The starting design was a nanobody (VHH) seated against a helix, its adjoining loop and the C-terminal strand of an Hth domain-containing protein from Halococcus thailandensis. All complexes were computer models, and the outcomes drawn from them were predicted, not measured.

Target sequence: MNDERDEQSGRFKQKYDPEQILEAVREEDGGATASEVADRLDAPRRSIHTRLSQLHEHGRLGKRDVGPSVLWTVADTEER

Starting design: QVQLQESGGGLVQAGGSLRLSCAVSGSTANIRATDWYRQAPGKQRELVASLSKSGGPLYADSVKGRFTITRDNAKNTVYLQMNSLKPEDTAVYYCHALLLPEGSPFVYDQYWGQGTQVTVSS

The predicted pose of the binder on its target:
């Protein structure tokens, strides 16, 4: 299932907000799986995974493989 | 080293439009994303829009459908077109860049502009 919810601007707008997703990731000590973020936000896992991937592309999340799972972490930054 | 200079802020009536510009200079090759943030008085700074190196946009839900982020590579300038402005869009808008330094994939450098005030009157 593709991410049709962006097309409709529908019932998942709050759960697509980048800041809410980043905060959900921060709440999971040591990193979050897509399932954990989806559960926290009461959102479909596929939609959450798509958003996590976008945030990673934009440099807002890192990701690591841990066994069969992907852990997402909020990217570390330094101000210059 | 990257320098960011915003322009285009001002006072506008609700329902109006405004275009912000962010001139980007310096060592731009490692920019992962160029972004707009905003901060209203007494609130946390929040992401408004982000444009990845590949040109993919990402928007806060509160502005999606009304704001558009674009880049003019010839001018090294990133724009935020703001349409259908509302009083709650009133904030200082900051240009921001994330850079991934060569050989250091663990910590991104971030750079901020000075900010430009946008005030939307009812």
């Amino acid at each position: 299932m593709n991410d049709e919810r962006d097309e409709q601007s529908g019932r998942f707008k709050q759960k697509y907000d980048p800041e809410q997703i980043l905060e959900a990731v921060r709440e999971e000590d040591g990193g979050a799986t897509a399932s954990e973020v989806a559960d926290r936000l009461d959102a479909p896992r596929r939609s959450i995974h798509t958003r996590l991937s976008q945030l990673h592309e934009h440099g807002r999340l890192g990701k690591r493989d841990v066994g069969p799972s992907v852990l997402w972490t909020v990217a570390d930054t330094e101000e210059r | 080293q990257v320098q960011l200079q915003e322009s285009g802020g001002g006072l506008v009536q609700a329902g109006g439009s405004l275009r912000l510009s962010c001139a980007v200079s310096g060592s731009t090759a490692n920019i992962r994303a160029t972004d707009w943030y905003r901060q209203a008085p007494g609130k946390q700074r929040e992401l408004v829009a982000s444009l990845s190196k590949s040109g993919g946009p990402l928007y806060a839900d509160s502005v999606k459908g009304r704001f558009t982020i674009t880049r003019d590579n010839a001018k090294n300038t990133v724009y935020l077109q703001m349409n259908s402005l509302k009083p709650e869009d009133t904030a200082v808008y900051y240009c921001h860049a994330l850079l991934l330094p060569e050989g250091s994939p663990f910590v991104y450098d971030q750079y901020w502009g000075q900010g430009t005030q946008v005030t939307v009157s009812s």

Residues are numbered sequentially along each chain, not by an antibody scheme, and belong to the binder unless marked as the target's. In CDR1 and CDR2, R32, A33, S50, S52, S54, G56 and L58 gathered around the helix end formed by target E57 and H58. Framework Y37 hydrogen-bonded to target R60. CDR3 ran alongside the C-terminal strand, with Y108 and A110's predecessor, Q110, pairing backbone to backbone with target D76, E78 and R80. Each step was compared with the parent, the best design up to that point.

The first step, G56S + L100R + Q110A, increased predicted affinity sharply and became the parent. S56 kept the backbone hydrogen bond to target H58, and position 100 had no stable contact before or after. A110 gave up glutamine's contacts with target T77 but preserved the strand pairing. This step alone could not assign the gain to any one swap.

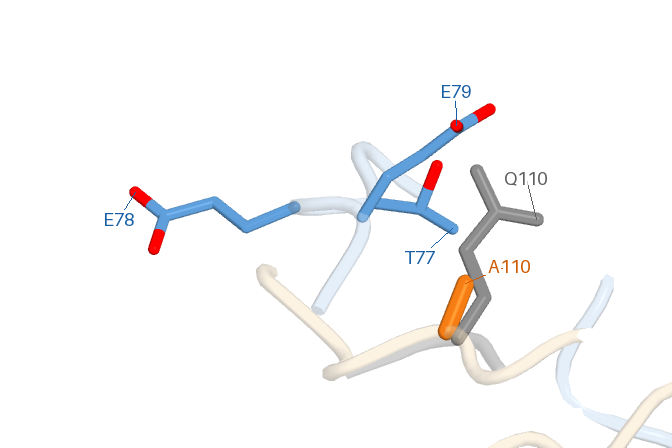
Q110A beside target T77, E78 and E79, with the old side chain gray, the new one orange and target residues blue. The close-ups each come from a single predicted structure, whose polar contacts are dashed; a bond that most other predictions lack is treated as absent in the text.

S56Y caused a large decrease in predicted affinity. Serine had bonded to target H58 through its backbone, whereas the tyrosine variant could not be placed reliably. An aromatic ring may be too bulky for this part of CDR2.

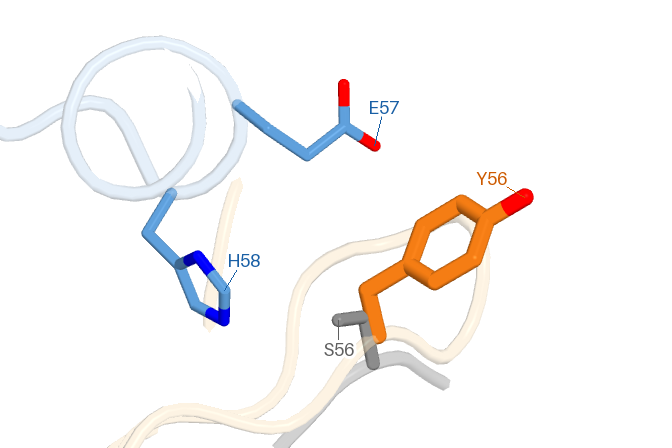
S56Y near target E57 and H58.

With S56T + F106Y + D109A, predicted affinity decreased steeply, and no dependable binding mode emerged. The swaps added a branch near target H58, enlarged a ring that had only grazed target D76, and removed the salt bridge to target R80. Any of them could have contributed.

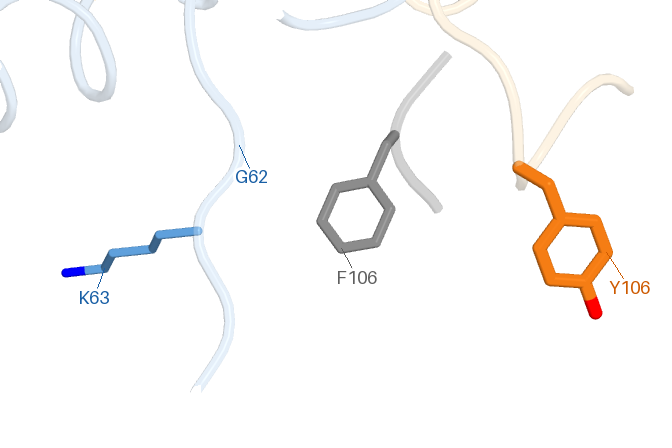
F106Y near target G62 and K63, with the variant laid onto the parent's pose.

S52P + S56R + Y108H greatly decreased predicted affinity and left the placement uncertain. Proline lacks the hydroxyl through which S52 had bonded to target E57, arginine is far longer than serine, and histidine offers a smaller ring than the tyrosine that had rested on target G59.

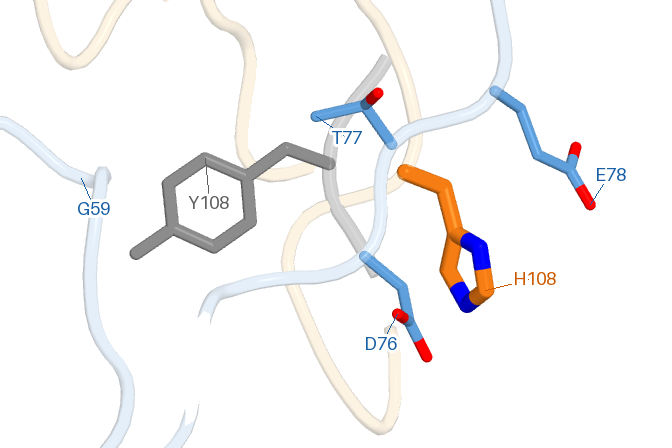
Y108H overlaid on the parent's pose, with target G59, D76, T77 and E78.

The reversion S56G decreased predicted affinity sharply, and the model no longer settled on a pose. Serine therefore mattered in this parent, although the contacts did not show why, since glycine had made the same bond to target H58 at the start. Serine may restrain the loop better than glycine while fitting where larger residues cannot.

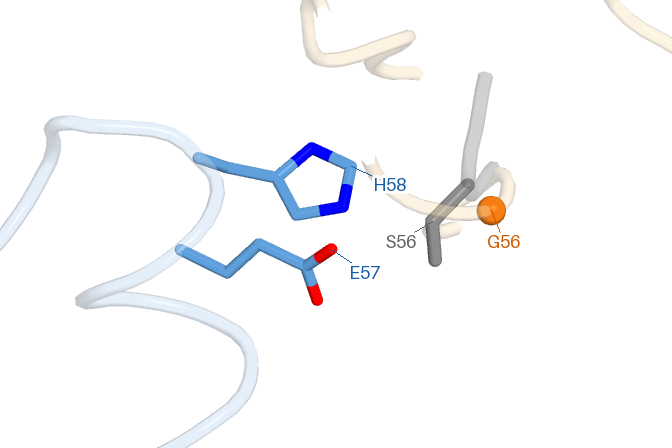
S56G beside target E57 and H58.

D109N left predicted affinity essentially unchanged, and the parent was kept. The salt bridge to target R80 became a hydrogen bond, and a negative charge next to target E78 disappeared. The lost attraction and the relieved repulsion may have cancelled.

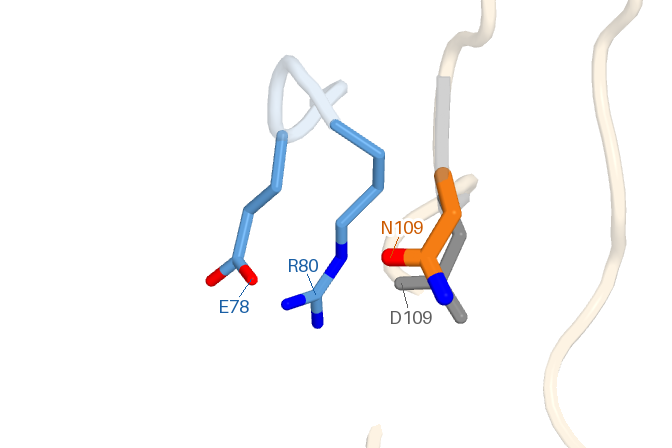
D109N with target E78 and R80.

F106N + V107T + D109N increased predicted affinity, and all three swaps were carried forward. Where phenylalanine had hardly engaged, N106 hydrogen-bonded to target T73 and paired with the backbone of target D76. T107 retained valine's contact with target E78. Because D109N alone had been neutral, the gain plausibly involved the other two swaps, perhaps through longer strand pairing along this polar edge.

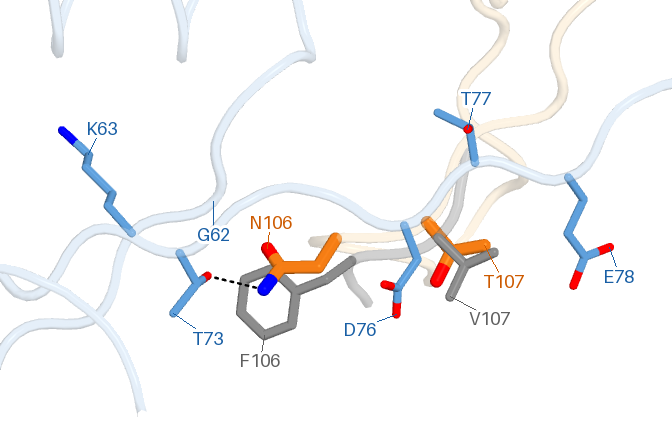
F106N + V107T among target G62, K63, T73 and D76 to E78.

P101V increased predicted affinity and gave the next parent. Neither residue made a lasting contact with the target, so the contacts offered no explanation. Releasing proline's backbone constraint may have helped CDR3 settle.

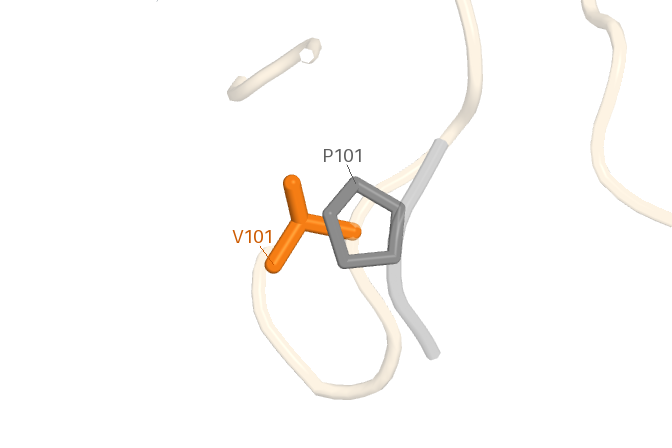
P101V, with no target residue near enough to draw.

After L51R + L98V + A110D, predicted affinity decreased greatly and the pose was unresolved. The swap at 51 put a charge where leucine had only brushed target H58, and valine shortened a side chain that had lain against target G59 and R60. D110 may also have been repelled by the acidic target strand.

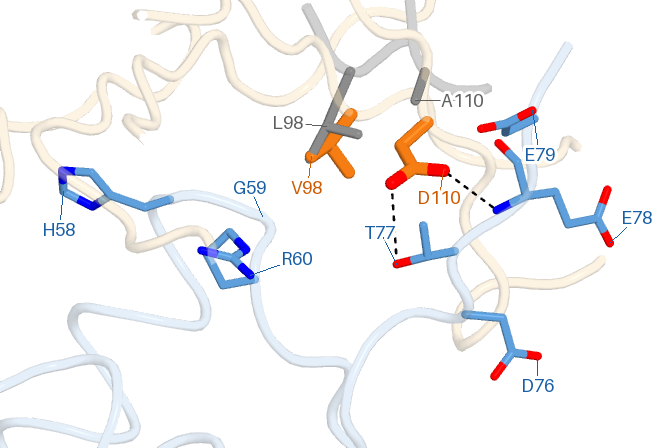
L98V + A110D with target H58 to R60 and D76 to E79.

S50T + L58R + N109K produced a large decrease in predicted affinity, with no trustworthy complex. S50 had bonded to target H58 and R60, and an added methyl may have crowded that site. Arginine replaced a hydrophobic contact with target P18 and H58, while lysine brought a like charge to the position facing target R80.

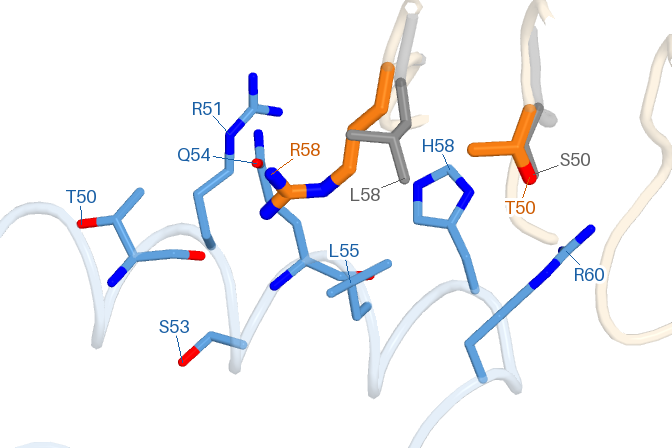
S50T + L58R overlaid on the parent's pose, near target R51, Q54, H58 and R60.

A33N + N109E + A110Q decreased predicted affinity steeply, and the binder found no reliable seat. Larger polar residues replaced the alanines lying against target H58 and E79. Glutamate could in principle have paired with target R80, but it also returned negative charge to the vicinity of target E78.

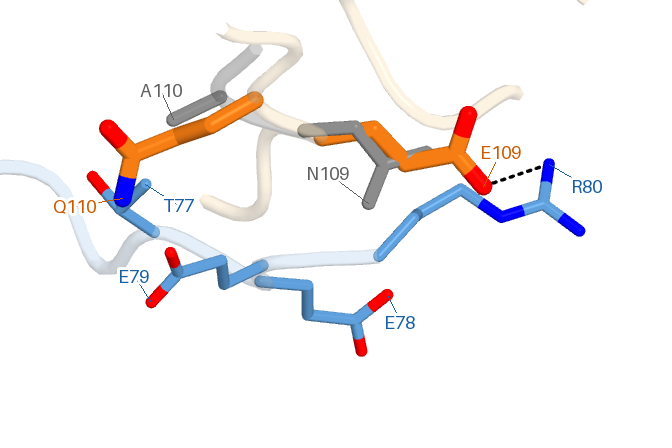
N109E + A110Q along target T77 to R80.

With S50P + Y59R + A110P, predicted affinity decreased sharply and no pose was well supported. Proline lacks both the hydroxyl of S50 and the backbone NH that A110 had offered to the target strand, so either swap could have disrupted hydrogen bonding. Y59 had made only marginal contact with target P18.

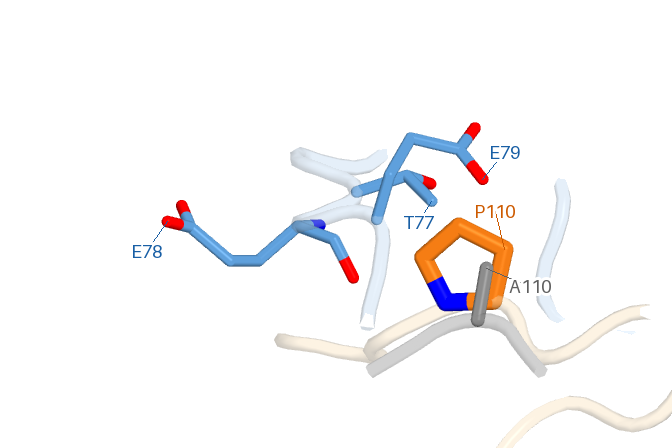
A110P laid onto the parent's pose beside target T77, E78 and E79.

Y111F made no appreciable difference to predicted affinity and was not adopted. Both rings lay against target R80, suggesting that the hydroxyl added little.

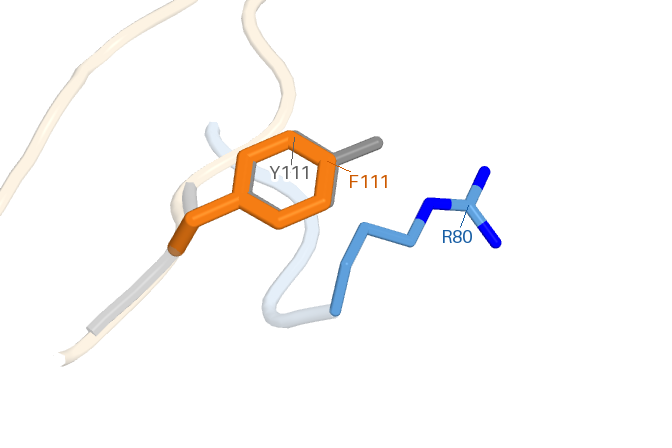
Y111F next to target R80.

S52V + S56V + L58V led to a large decrease in predicted affinity and an uncertain placement. All three original residues had contacted target H58. Valine cannot reproduce the side-chain bond from S52 to target E57, and three residues branched close to the backbone may have fitted poorly around the helix.

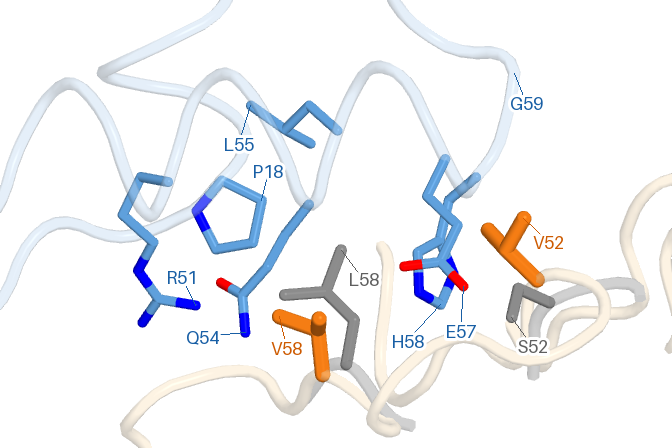
S52V + L58V overlaid on the parent's pose, near target P18, Q54, E57 and H58.

The single swap D35E decreased predicted affinity greatly. The salt bridge to target R60 survived, but L98 lost its contact with that arginine. The extra methylene may have shifted target R60, implying that reach mattered as well as charge.

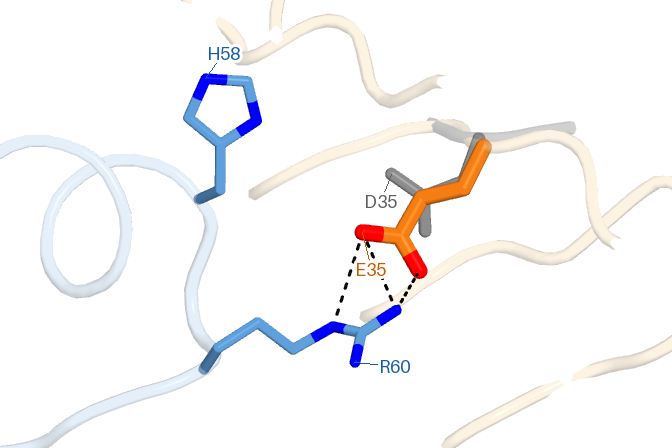
D35E with target H58 and R60.

A33I + L58W + L98V decreased predicted affinity sharply, and the binder adopted a different pose. The three positions left target P18 and H58 to R60: I33 now met target T33 and L71, W58 met target R45, and V98 met target V66. Added bulk around target H58 may have disfavored the original fit.

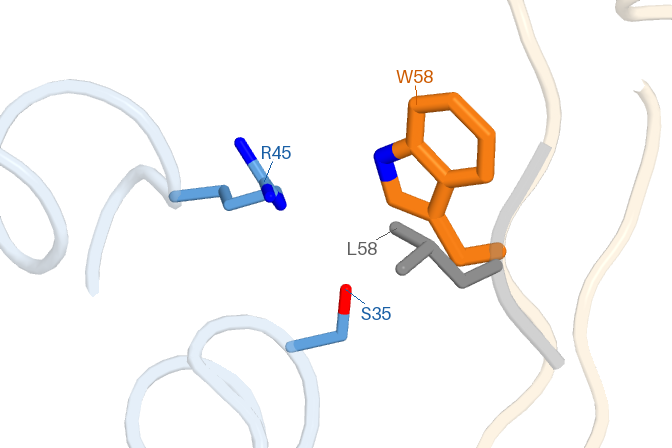
L58W near target S35 and R45, with the old binder laid onto the new pose.

Y108P brought a steep decrease in predicted affinity, and no convincing complex formed. Tyrosine had covered target G59 and A75 while its backbone paired with target D76 and E78. Proline, with neither an aromatic ring nor a backbone NH, probably undermined both roles.

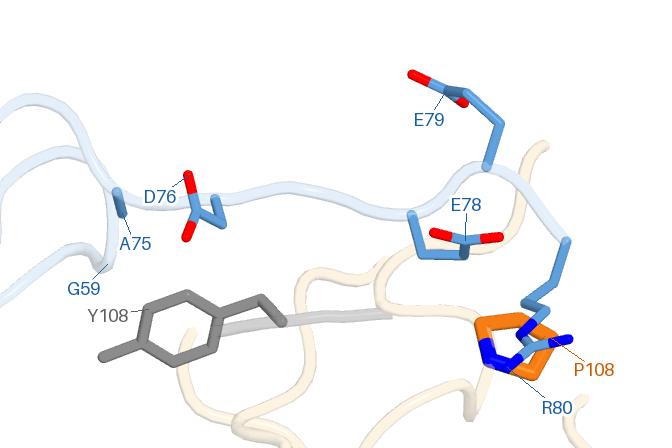
Y108P overlaid on the parent's pose, near target G59, A75, D76 and E78.

The best design overall carried G56S + L100R + P101V + F106N + V107T + D109N + Q110A. Its predicted affinity was far above that of the start, and its interface was modelled with confidence. In this model N106 kept its backbone bond to target D76 and lay against target G62, without the bond to target T73.

Final design: QVQLQESGGGLVQAGGSLRLSCAVSGSTANIRATDWYRQAPGKQRELVASLSKSGSPLYADSVKGRFTITRDNAKNTVYLQMNSLKPEDTAVYYCHALLRVEGSPNTYNAYWGQGTQVTVSS

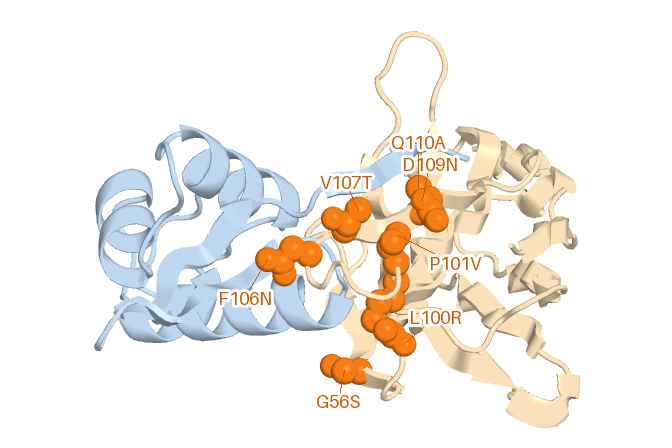
The final complex, with the target pale blue, the binder pale orange and side chains that differ from the start as orange spheres.

The predictions favored a binder that held two neighboring surfaces. Around target E57, H58 and R60, they favored a small A33, serines at 50, 52 and 56, hydrophobic L58 and L98, and a short acid at 35. Single swaps supported S56 and D35, while the others were changed only in combination. Along the target strand, they favored a CDR3 backbone free to pair at 106, 108 and 110, with polar residues at 106 and 107, tyrosine at 108 and alanine at 110. Valine was preferred to proline at 101, position 109 accepted aspartate or asparagine, and 111 accepted tyrosine or phenylalanine. The changes to avoid, by these predictions, were added bulk around target H58, glycine at 56, a longer acid at 35 and proline in the paired strand.